The surface patch to be covered here combines two very different demands. It is rich in acidic side chains, which favor positive partners and repel negative ones. It also exposes aromatic rings, which favor snug, largely nonpolar packing. Between them lie polar groups and open backbone that can take part in hydrogen bonds. A small helical binder has to meet all of these at once.

The target is a type 1 glutamine amidotransferase-like domain-containing protein from a Candidatus Saccharibacteria bacterium. The binder is a 73-residue minibinder.

Target sequence: MRLYLSSAGVGNHLDKLIQIVGGGRKVLYVNNAKDFLPKNVRDEHSAEKKEEFEGYGFNFQELDLRDYFEQSNQPDLKQALTGVDLLWVGGGNTFVLRRAFRQSGLDRLLPKLLGGDELAYGGSSAGSIILTKTLRGTEKGDDPYTVPSGYGAEIIWDGLGLIDIQLAVHVDSDWFEDEAQAMIGYYENNNLKYESLRDGEVYIVNGRQREKLR

Starting binder sequence: MSLSVKKVIKKYNKKQQEIMLDLYSKHSGILIELSGLSVSNFKHFARDEYDFNKEEFRLFIELFKEVKKDMNK

The predicted pose of the binder on its target:
């Protein structure tokens, strides 16, 4: 299993991300954590990410999970992930992202693909948190009641549980300091193991290896 | 600018009032357009969209809170 879990953007360790991906350069980008925004704002962010990853040498395509919300389309999701070298999952509202994972079936498919080492996973903010055991503690920074058009309304508190620690992102951030402290407070009050990530920092999973990079 | 927004701005010191008035004059349209978002969702937007320093960001979020309150009466 190969995971690159960032606090913000790609962070300070692009060289490590490229090492974890290996020789392939096909990236799919999931931007559904931003589906609560107007379409033009969301699409501008996707375009900026495309330019960034093409600048790193990737062949970049967006994977819009909304295209797979109907169950008849879900077999096509596995096919869309075939031959992909990196899935990059962006930040935004973690509960919106979790709904998209459930409604597309990606929450059932992705653990099998990652467990089989068929691709690498990279994420930032919400895209990192979603792989932890629980999304509880994030709700002061991310509104769990946000339900974009076409989304189911059920709040899903469970992450995918692919790592055995929680991640507190944006620690010491000028913009999200209170939200980061609320996450840490929740984890400590509930005796949950966690790592704190400042912006630029990443948590790496590579097979049996676990490493926080500054 | 509504009276309630003006009253909130008046609670700040003179330097902060100048910053808030400048931010409102530049961004009132987006503050109104996005007033349906939760404060937390708006913070995600603003952090990504603007290159604010810490004080500007904090004051911009305070403006959003008042505009949101005003628009949701």
């Amino acid at each position: 299993m190969r995971l690159y879990l960032s606090s913000a953007g790609v962070g300070n360790h692009l060289d490590k991300l490229i090492q974890i991906v290996g020789g392939g350069r096909k990236v799919l980008y999931v931007n559904n954590a931003k589906d609560f925004l107007p379409k033009n704002v969301r699409d501008e962010h996707s375009a900026e990410k495309k330019e960034e990853f093409e600048g790193y040498g990737f062949n970049f395509q967006e994977l819009d999970l909304r295209d797979y919300f109907e169950q008849s389309n879900q077999p096509d999701l596995k096919q869309a992930l075939t031959g992909v070298d990196l899935l990059w999952v962006g930040g935004g509202n973690t509960f919106v992202l979790r709904r998209a994972f459930r409604q597309s079936g990606l929450d059932r498919l992705l653990p099998k693909l990652l467990g089989g080492d068929e691709l690498a996973y990279g994420g930032s903010s919400a895209g990192s948190i979603i792989l932890t055991k629980t999304l509880r503690g994030t709700e002061k920074g991310d509104d769990p009641y946000t339900v974009p058009s076409g989304y189911g309304a059920e709040i899903i508190w469970d992450g995918l549980g692919l790592i055995d620690i929680q991640l507190a992102v944006h620690v010491d951030s000028d913009w999200f300091e209170d939200e980061a402290q609320a996450m840490i407070g929740y984890y400590e009050n509930n005796n949950l193991k966690y790592e704190s990530l400042r912006d630029g920092e990443v948590y790496i999973v590579n097979g049996r290896q676990r490493e926080k990079l500054r | 600018m509504s009276l309630s927004v003006k009253k909130v701005i008046k609670k700040y010191n003179k330097k902060q009032q100048e910053i808030m008035l400048d931010l409102y004059s530049k961004h009132s349209g987006i503050l109104i357009e996005l007033s349906g978002l939760s404060v937390s969702n708006f913070k995600h937007f603003a952090r990504d969209e603007y290159d604010f320093n810490k004080e500007e960001f904090r004051l911009f979020i305070e403006l959003f809170k008042e505009v949101k309150k005003d628009m949701n009466k």

On the target, the acids include E44, E48, D142, D143, D174, E179 and D199, the main aromatics are F36, W175 and F176, and K34 adds a positive charge. The binder meets them mostly through its third helix, with help from the loop before it and from helix 4. The structures are computed, and so is every verdict on whether a change strengthens, weakens or preserves binding; nothing here is measured. Each design is compared with the working design, the best one so far.

## Phenylalanine at position 41

Describe how the N41F variant binds the target compared with the working design.

It is predicted to bind far more weakly, so the starting design stays in place. Binder N41, on helix 3, packs against target F36 and hydrogen-bonds to N93 and T146. With F41 the model finds no reliable placement, so no new contacts can be read. A likely reason is that phenylalanine's side chain is bulkier and cannot hydrogen-bond.

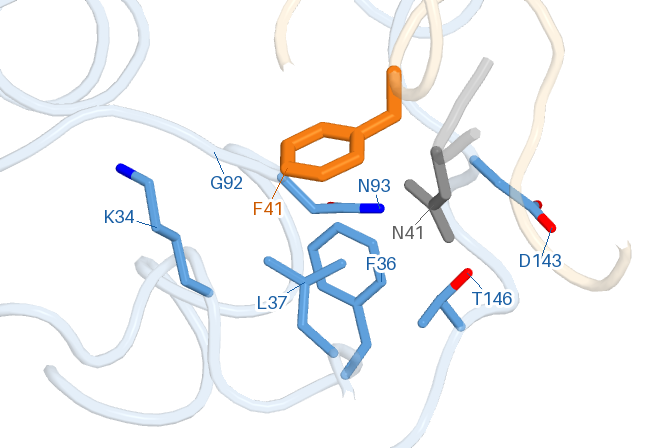
Close-up of N41F, with the old side chain in gray, the new one in orange and target residues including F36, N93 and T146 in blue. Dashes in these pictures mark polar contacts in a single prediction; the description keeps to bonds found in a majority of the models.

## Serine at position 43

Does K43S bring about stronger binding than that of the working design?

No, binding is predicted to weaken greatly, and K43 is kept. This helix 3 lysine forms a salt bridge with target E179. Serine is short and uncharged, so it cannot replace that bridge, which probably contributes to the loss. The variant's pose is too uncertain to show what S43 does instead.

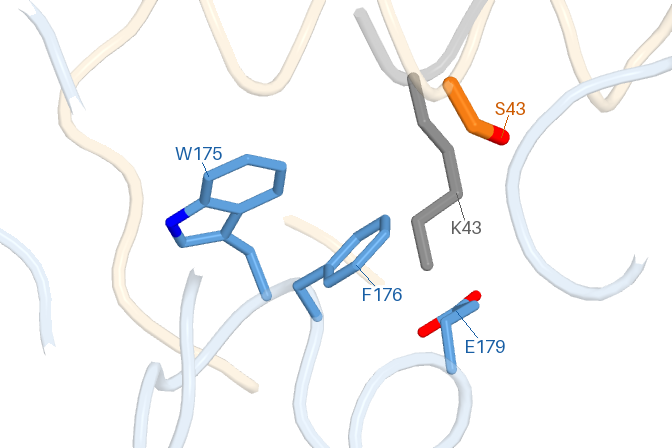
Close-up of K43S with target residues W175, F176 and E179.

## Three changes, from loop to helix 4

Explain how S38P/N41D/E66A changes binding to the target.

It leaves predicted binding about as it is, and the working design is unchanged. In the loop, P38 still packs on target D143, as S38 did. D41 keeps N41's packing on F36 and its hydrogen bonds to N93 and T146. Position 66, on helix 4, has no steady target contact before or after. Nearby, H44 gains packing on W175 while R47 loses it on F176. The preserved contacts fit the small effect.

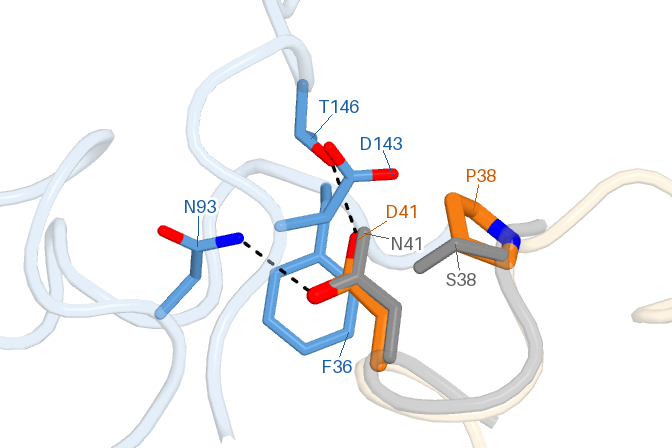
Close-up of N41D and S38P with target residues F36, N93, D143 and T146.

## Glutamine at position 37

Can L37Q be regarded as beneficial for engagement of the target?

Yes, it is predicted to be beneficial, and Q37 is carried forward. Binder L37, in the loop before helix 3, makes only marginal contact with target F36 and L37. Q37 hydrogen-bonds to the backbone of F36. Since this is the only change, the gain belongs to it, plausibly because a polar side chain can use a backbone group that leucine cannot. Binder D48 loses its packing on target H45, evidently at little cost.

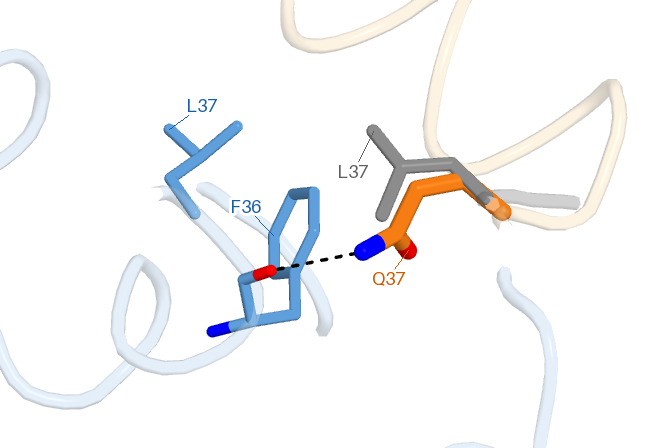
Close-up of L37Q with target residues F36 and L37.

## Glutamine at 41, threonine at 47

Would you kindly let me know whether the N41Q/R47T variant is predicted to be an improvement on the working design?

No, it is predicted to be a large step backward, and neither change is kept. N41 makes the contacts already described; R47, also on helix 3, packs on target W175 and forms a salt bridge with D199. Threonine has no charge to offer D199, and glutamine is longer than asparagine. Either could matter, but the pair is tested together and the model settles on no dependable pose.

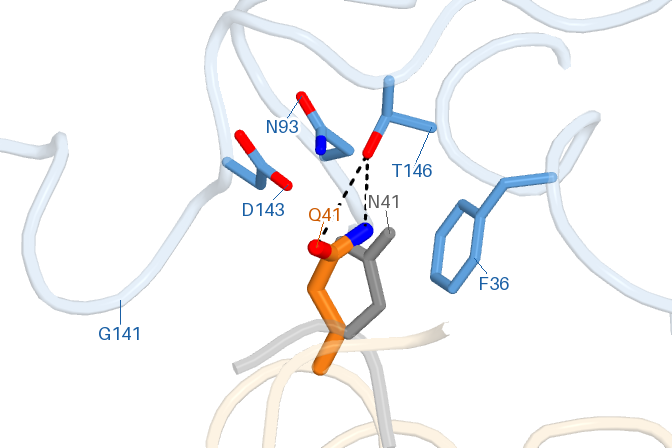
Close-up of N41Q with target residues F36, N93, G141, D143 and T146.

## Changes at 44, 48 and 57

Describe how the H44E/D48Q/F57M variant binds the target compared with the working design.

It is predicted to bind far more weakly, and the working design stands. On helix 3, H44 hydrogen-bonds to D142 and to the backbone of G141 and packs on F176, while D48 forms a salt bridge with K34. On helix 4, F57 packs on W175. E44 would bring negative charge toward acidic D142, and Q48 gives up the charge that pairs with K34. These are plausible causes, but the three changes cannot be separated, and the variant's contacts are unresolved.

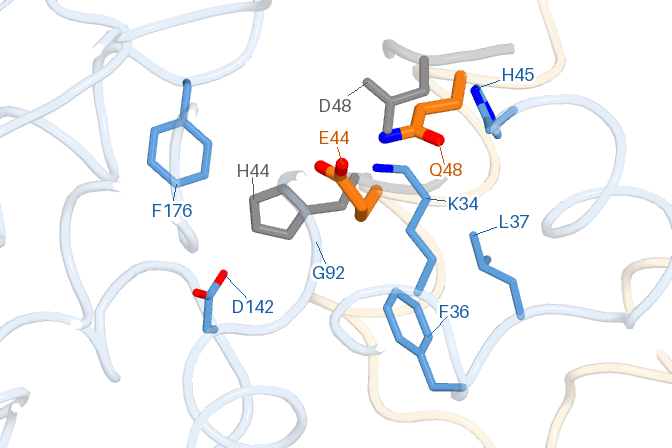
Close-up of H44E and D48Q with target residues including K34, D142 and F176.

## Serine at position 41

Does N41S bring about stronger binding than that of the working design?

No, binding is predicted to weaken greatly, so N41 remains. Here the change stands alone. Serine is polar, like asparagine, but shorter, so it may not reach F36, N93 and T146 in the same way. The model offers no trustworthy pose to confirm this.

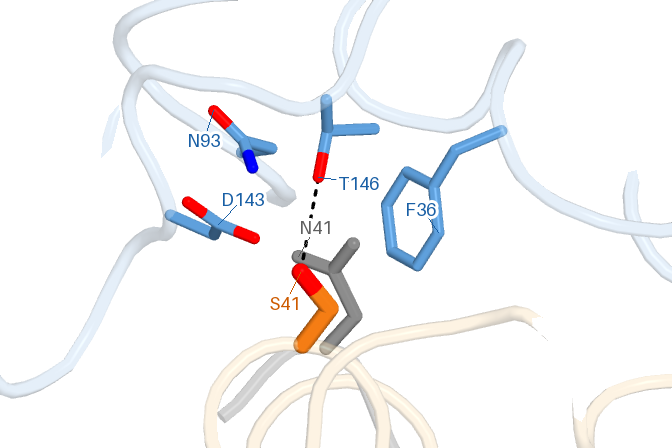
Close-up of N41S with target residues F36, N93, D143 and T146.

## Changes at 38, 40 and 47

Explain how S38H/S40N/R47M changes binding to the target.

It erodes predicted binding, and none of the three changes is kept. H38 still packs on D143 but loses S38's hydrogen bond to it. At the start of helix 3, S40's hydrogen bond to the backbone of D143 gives way to one from N40 to the backbone of G141. M47 keeps the packing on W175 but, being uncharged, loses the salt bridge with D199. K43 and H44 also lose backbone hydrogen bonds, to W175 and G141. New packing by E33 on P38 and Q37 on F36 does not appear to compensate.

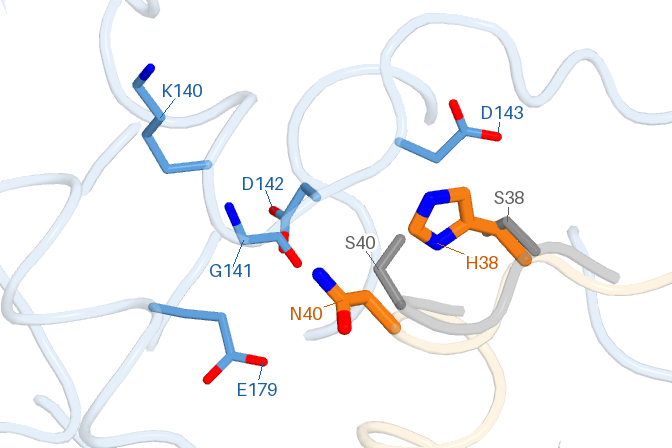
Close-up of S40N and S38H with target residues including G141, D142 and D143.

## Changes at 40, 54 and 57

Can S40F/K54E/F57Y be regarded as beneficial for engagement of the target?

No, it is predicted to be strongly detrimental, and the working design is unchanged. S40 hydrogen-bonds to the backbone of D143; on helix 4, K54 packs on D174 and F57 on W175. E54 would place a negative charge near acidic D174, and F40 cannot hydrogen-bond through its side chain. Both are plausible problems, though no single change can be blamed, and the new contacts cannot be read.

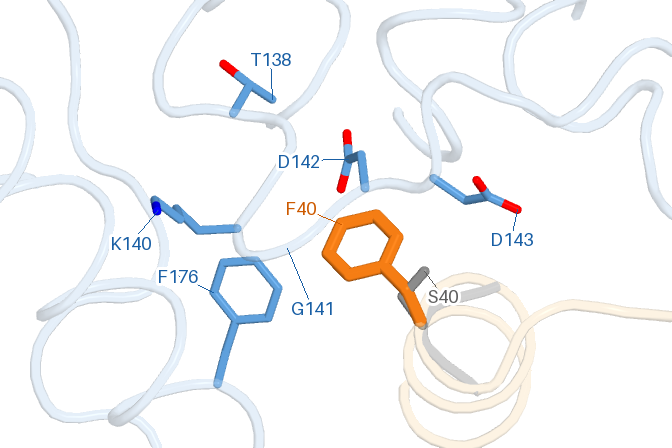
Close-up of S40F, laid onto the earlier design's pose, with target residues including G141, D143 and F176.

## Changes at 44, 49 and 57

Would you kindly let me know whether the H44T/E49K/F57I variant is predicted to be an improvement on the working design?

Yes, an improvement is predicted, and all three changes are carried forward. T44 gives up H44's hydrogen bonds and its packing on F176, and packs on F36 and G92 instead. On helix 3, E49 only grazes V41, whereas K49 forms salt bridges with E44 and E48. I57 keeps F57's packing on W175 and adds D174. E33, L34 and A46 gain packing on P38, L37 and W175, while S38 loses it on D143. The new charge pairing is an attractive explanation, but the gain belongs to the set.

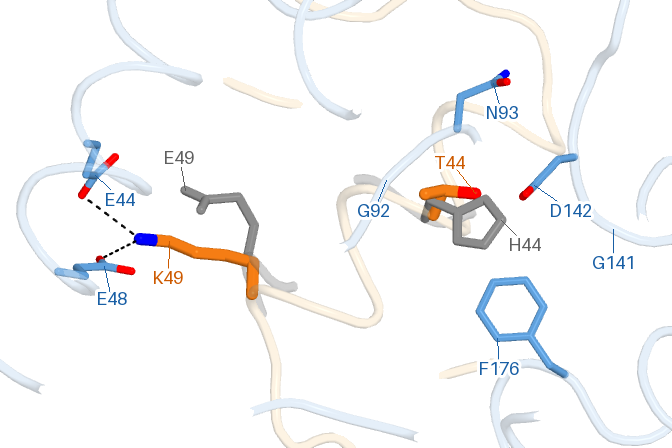
Close-up of H44T and E49K with target residues including E44, E48, D142 and F176.

## Proline at 47, leucine at 57

Describe how the R47P/I57L variant binds the target compared with the working design.

It is predicted to bind far more weakly, so R47 and I57 stay. R47 now packs on H170, W175 and F176, hydrogen-bonds to H170 and forms a salt bridge with D199. Proline has neither the charge nor the length to replace all this, which probably hurts. L57 is a milder substitution, but its share is unknown, and no firm pose emerges.

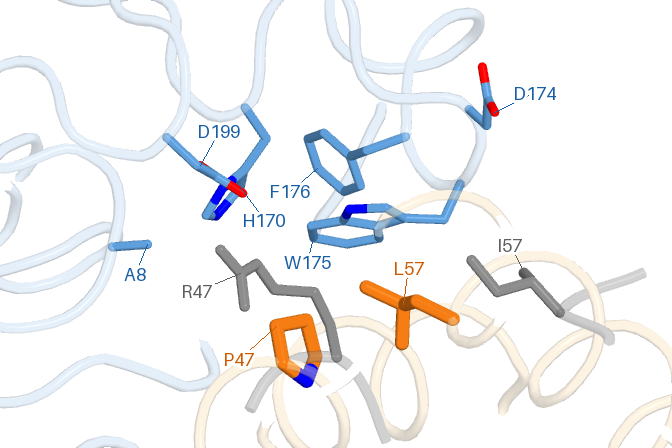
Close-up of R47P and I57L with target residues including H170, W175, F176 and D199.

## Changes at 43, 48 and 60

Does K43R/D48K/F60I bring about stronger binding than that of the working design?

No, binding is predicted to weaken greatly, and the working design stands. R43 keeps the salt bridge with E179 but loses K43's hydrogen bond to the backbone of W175 and its packing on F176. K48 swaps a salt bridge with K34 for a clash of like charges, a likely part of the problem. On helix 4, F60's slight touch on W175 disappears with I60. E33, L34 and A46 also lose packing, so the damage cannot be assigned to one change.

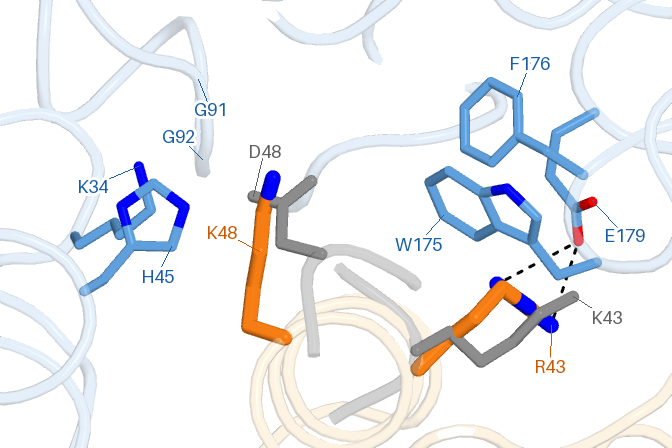
Close-up of K43R and D48K with target residues including K34, W175, F176 and E179.

## Aspartate at 41, phenylalanine at 50

Explain how N41D/Y50F changes binding to the target.

It erodes predicted binding, so both original residues stay. D41 again keeps the packing on F36 and the hydrogen bonds to N93 and T146, but now its negative charge lies close to D143. That repulsion may explain the loss. Position 50, in the loop after helix 3, makes only a slight contact with W175 either way.

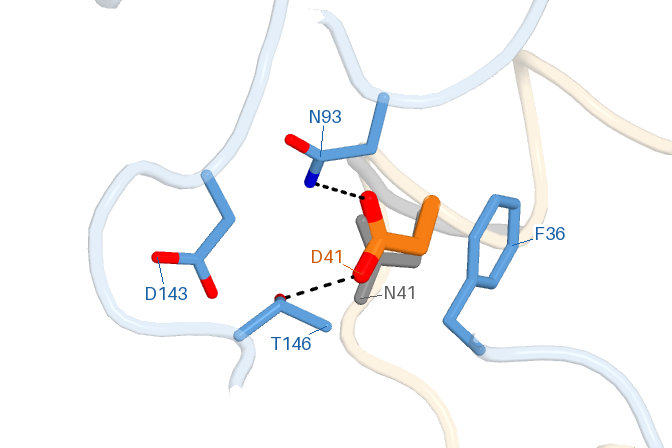
Close-up of N41D with target residues F36, N93, D143 and T146.

## Histidines at 44 and 45

Can T44H/F45H be regarded as beneficial for engagement of the target?

Yes, it is predicted to be beneficial, and both histidines are carried forward. Binder H44 replaces T44's packing on F36 and G92 with packing on G92 and F176, plus hydrogen bonds to D142 and to the backbone of G92 and G141. Binder H45 keeps F45's packing on L37 and V41 and adds a hydrogen bond to the target's own H45. The added polar contacts plausibly help, but the two changes are not separated.

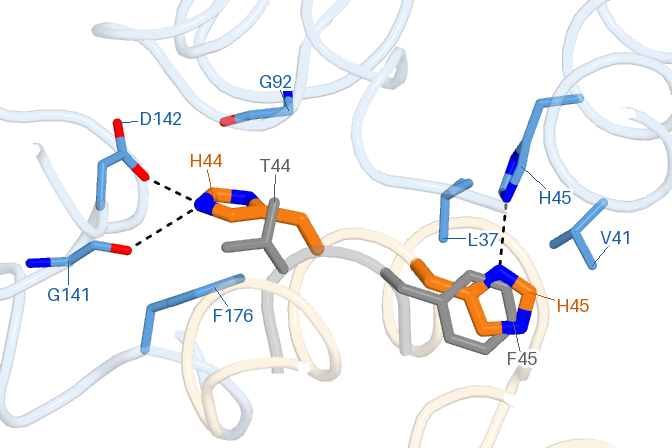
Close-up of T44H and F45H with target residues including L37, H45, D142 and F176.

## Glutamine at 33, glycine at 47

Would you kindly let me know whether the E33Q/R47G variant is predicted to be an improvement on the working design?

No, it is predicted to be a large step backward, and neither change is kept. E33, on helix 2, packs on P38; R47 packs on H170, W175 and F176. Glycine has no side chain to cover those rings, a likely weakness. Q33's effect is not isolated, and the variant's pose is unclear.

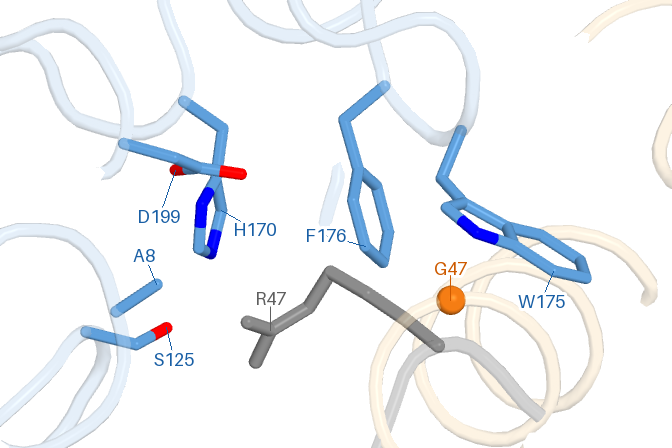
Close-up of R47G, laid onto the earlier design's pose, with target residues including H170, W175, F176 and D199.

## Glutamine at 33, proline at 49

Describe how the E33Q/K49P variant binds the target compared with the working design.

It is predicted to bind far more weakly, and K49 stays along with E33. Q33 still packs on P38. P49 still packs on H45, but without a positive charge it loses the salt bridges with E44 and E48, a probable factor. K43 and H44 also lose packing on F176, and A46 on W175.

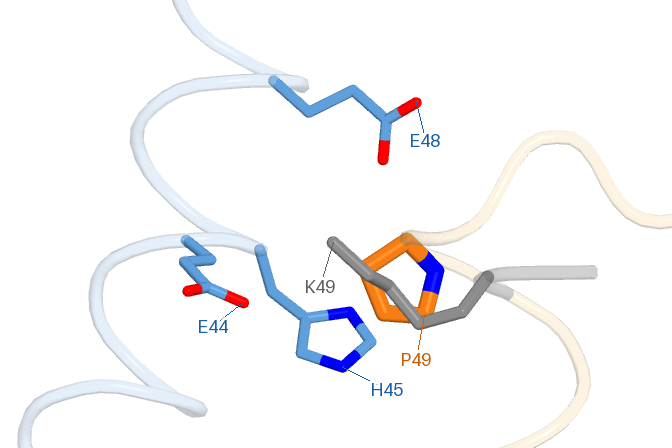
Close-up of K49P with target residues E44, H45 and E48.

## Aspartate at 33, methionine at 49

Does E33D/K49M bring about stronger binding than that of the working design?

No, binding is predicted to weaken greatly, and the working design is unchanged. M49 packs on E44, H45 and E48, yet it is uncharged and forms no salt bridge with either acid. D33, shorter than E33, loses steady contact with P38. Either loss may matter, as may the packing that K43, A46 and R47 lose on W175 and F176.

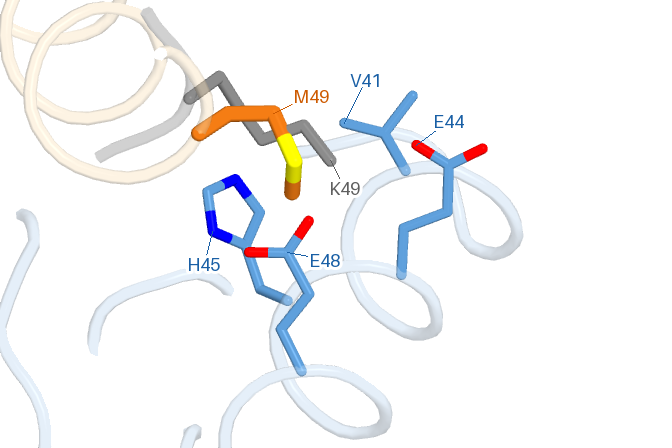
Close-up of K49M with target residues V41, E44, H45 and E48.

## Changes at 33, 50 and 57

Explain how E33L/Y50Q/I57G changes binding to the target.

It greatly erodes predicted binding, and all three changes are dropped. L33 still packs on P38, and Q50 loses only a slight touch on W175. G57, with no side chain, barely meets W175 and no longer packs on D174; K43 and F60 lose packing on W175 too. The weakened cover over this tryptophan is a reasonable suspect, though the changes came together.

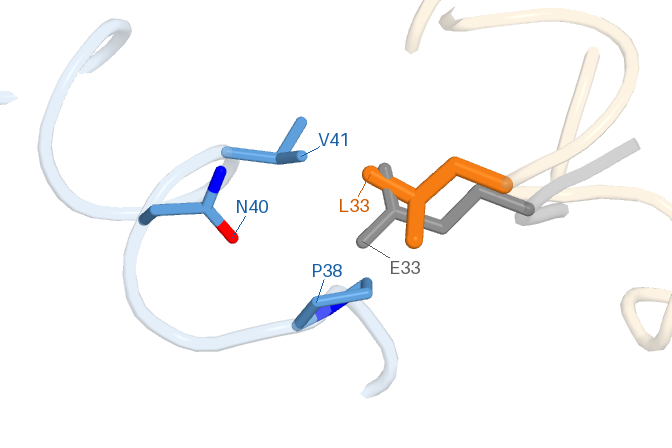
Close-up of E33L with target residues P38, N40 and V41.

## The design that remains

The best design overall is the one reached with T44H/F45H. It differs from the start by L37Q, F45H, E49K and F57I; position 44 is histidine again. It is predicted to bind far better than the starting design.

Final binder sequence: MSLSVKKVIKKYNKKQQEIMLDLYSKHSGILIELSGQSVSNFKHHARDKYDFNKEEIRLFIELFKEVKKDMNK

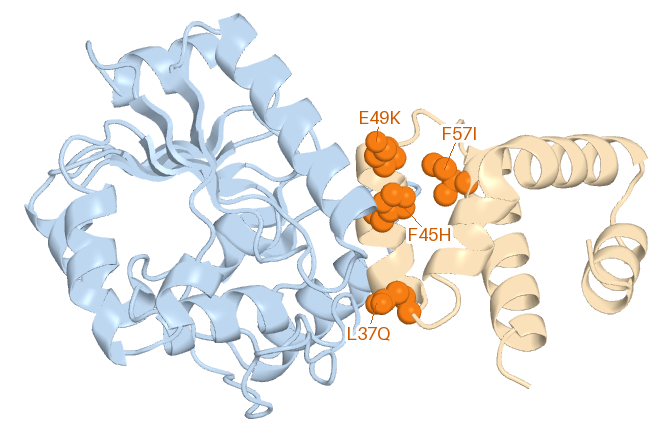
The whole final complex, with the target in pale blue, the binder in pale orange and the side chains that differ from the start as orange spheres.

## What this target wants from a binder

The predictions favor a third helix that pairs charge with charge and keeps the aromatics covered. Position 41 wants asparagine: phenylalanine and serine each fail alone, glutamine fails alongside another change, and aspartate is neutral in one set and worse in another. Position 43 wants lysine, facing E179 and the neighboring rings. Serine fails there alone, while arginine's failure is confounded. Position 47 appears to want arginine, long and positive, since every set that replaces it loses ground.

Position 49 suits lysine, between E44 and E48, and position 48 suits aspartate, opposite K34, though neither is tested alone. Position 37 has the clearest gain, from a glutamine that reaches the backbone of F36. Histidines at 44 and 45 look favorable as a pair, and isoleucine at 57 belongs to a favorable set. Position 33 remains unsettled, because its changes always come with others.

What to avoid is negative charge near D142, D143 or D174, positive charge near K34, and small or missing side chains where W175 and F176 need cover. Packing alone may not suffice beside an acid: methionine at 47 and 49 keeps contacts but loses the salt bridges, and both sets are predicted to bind less well.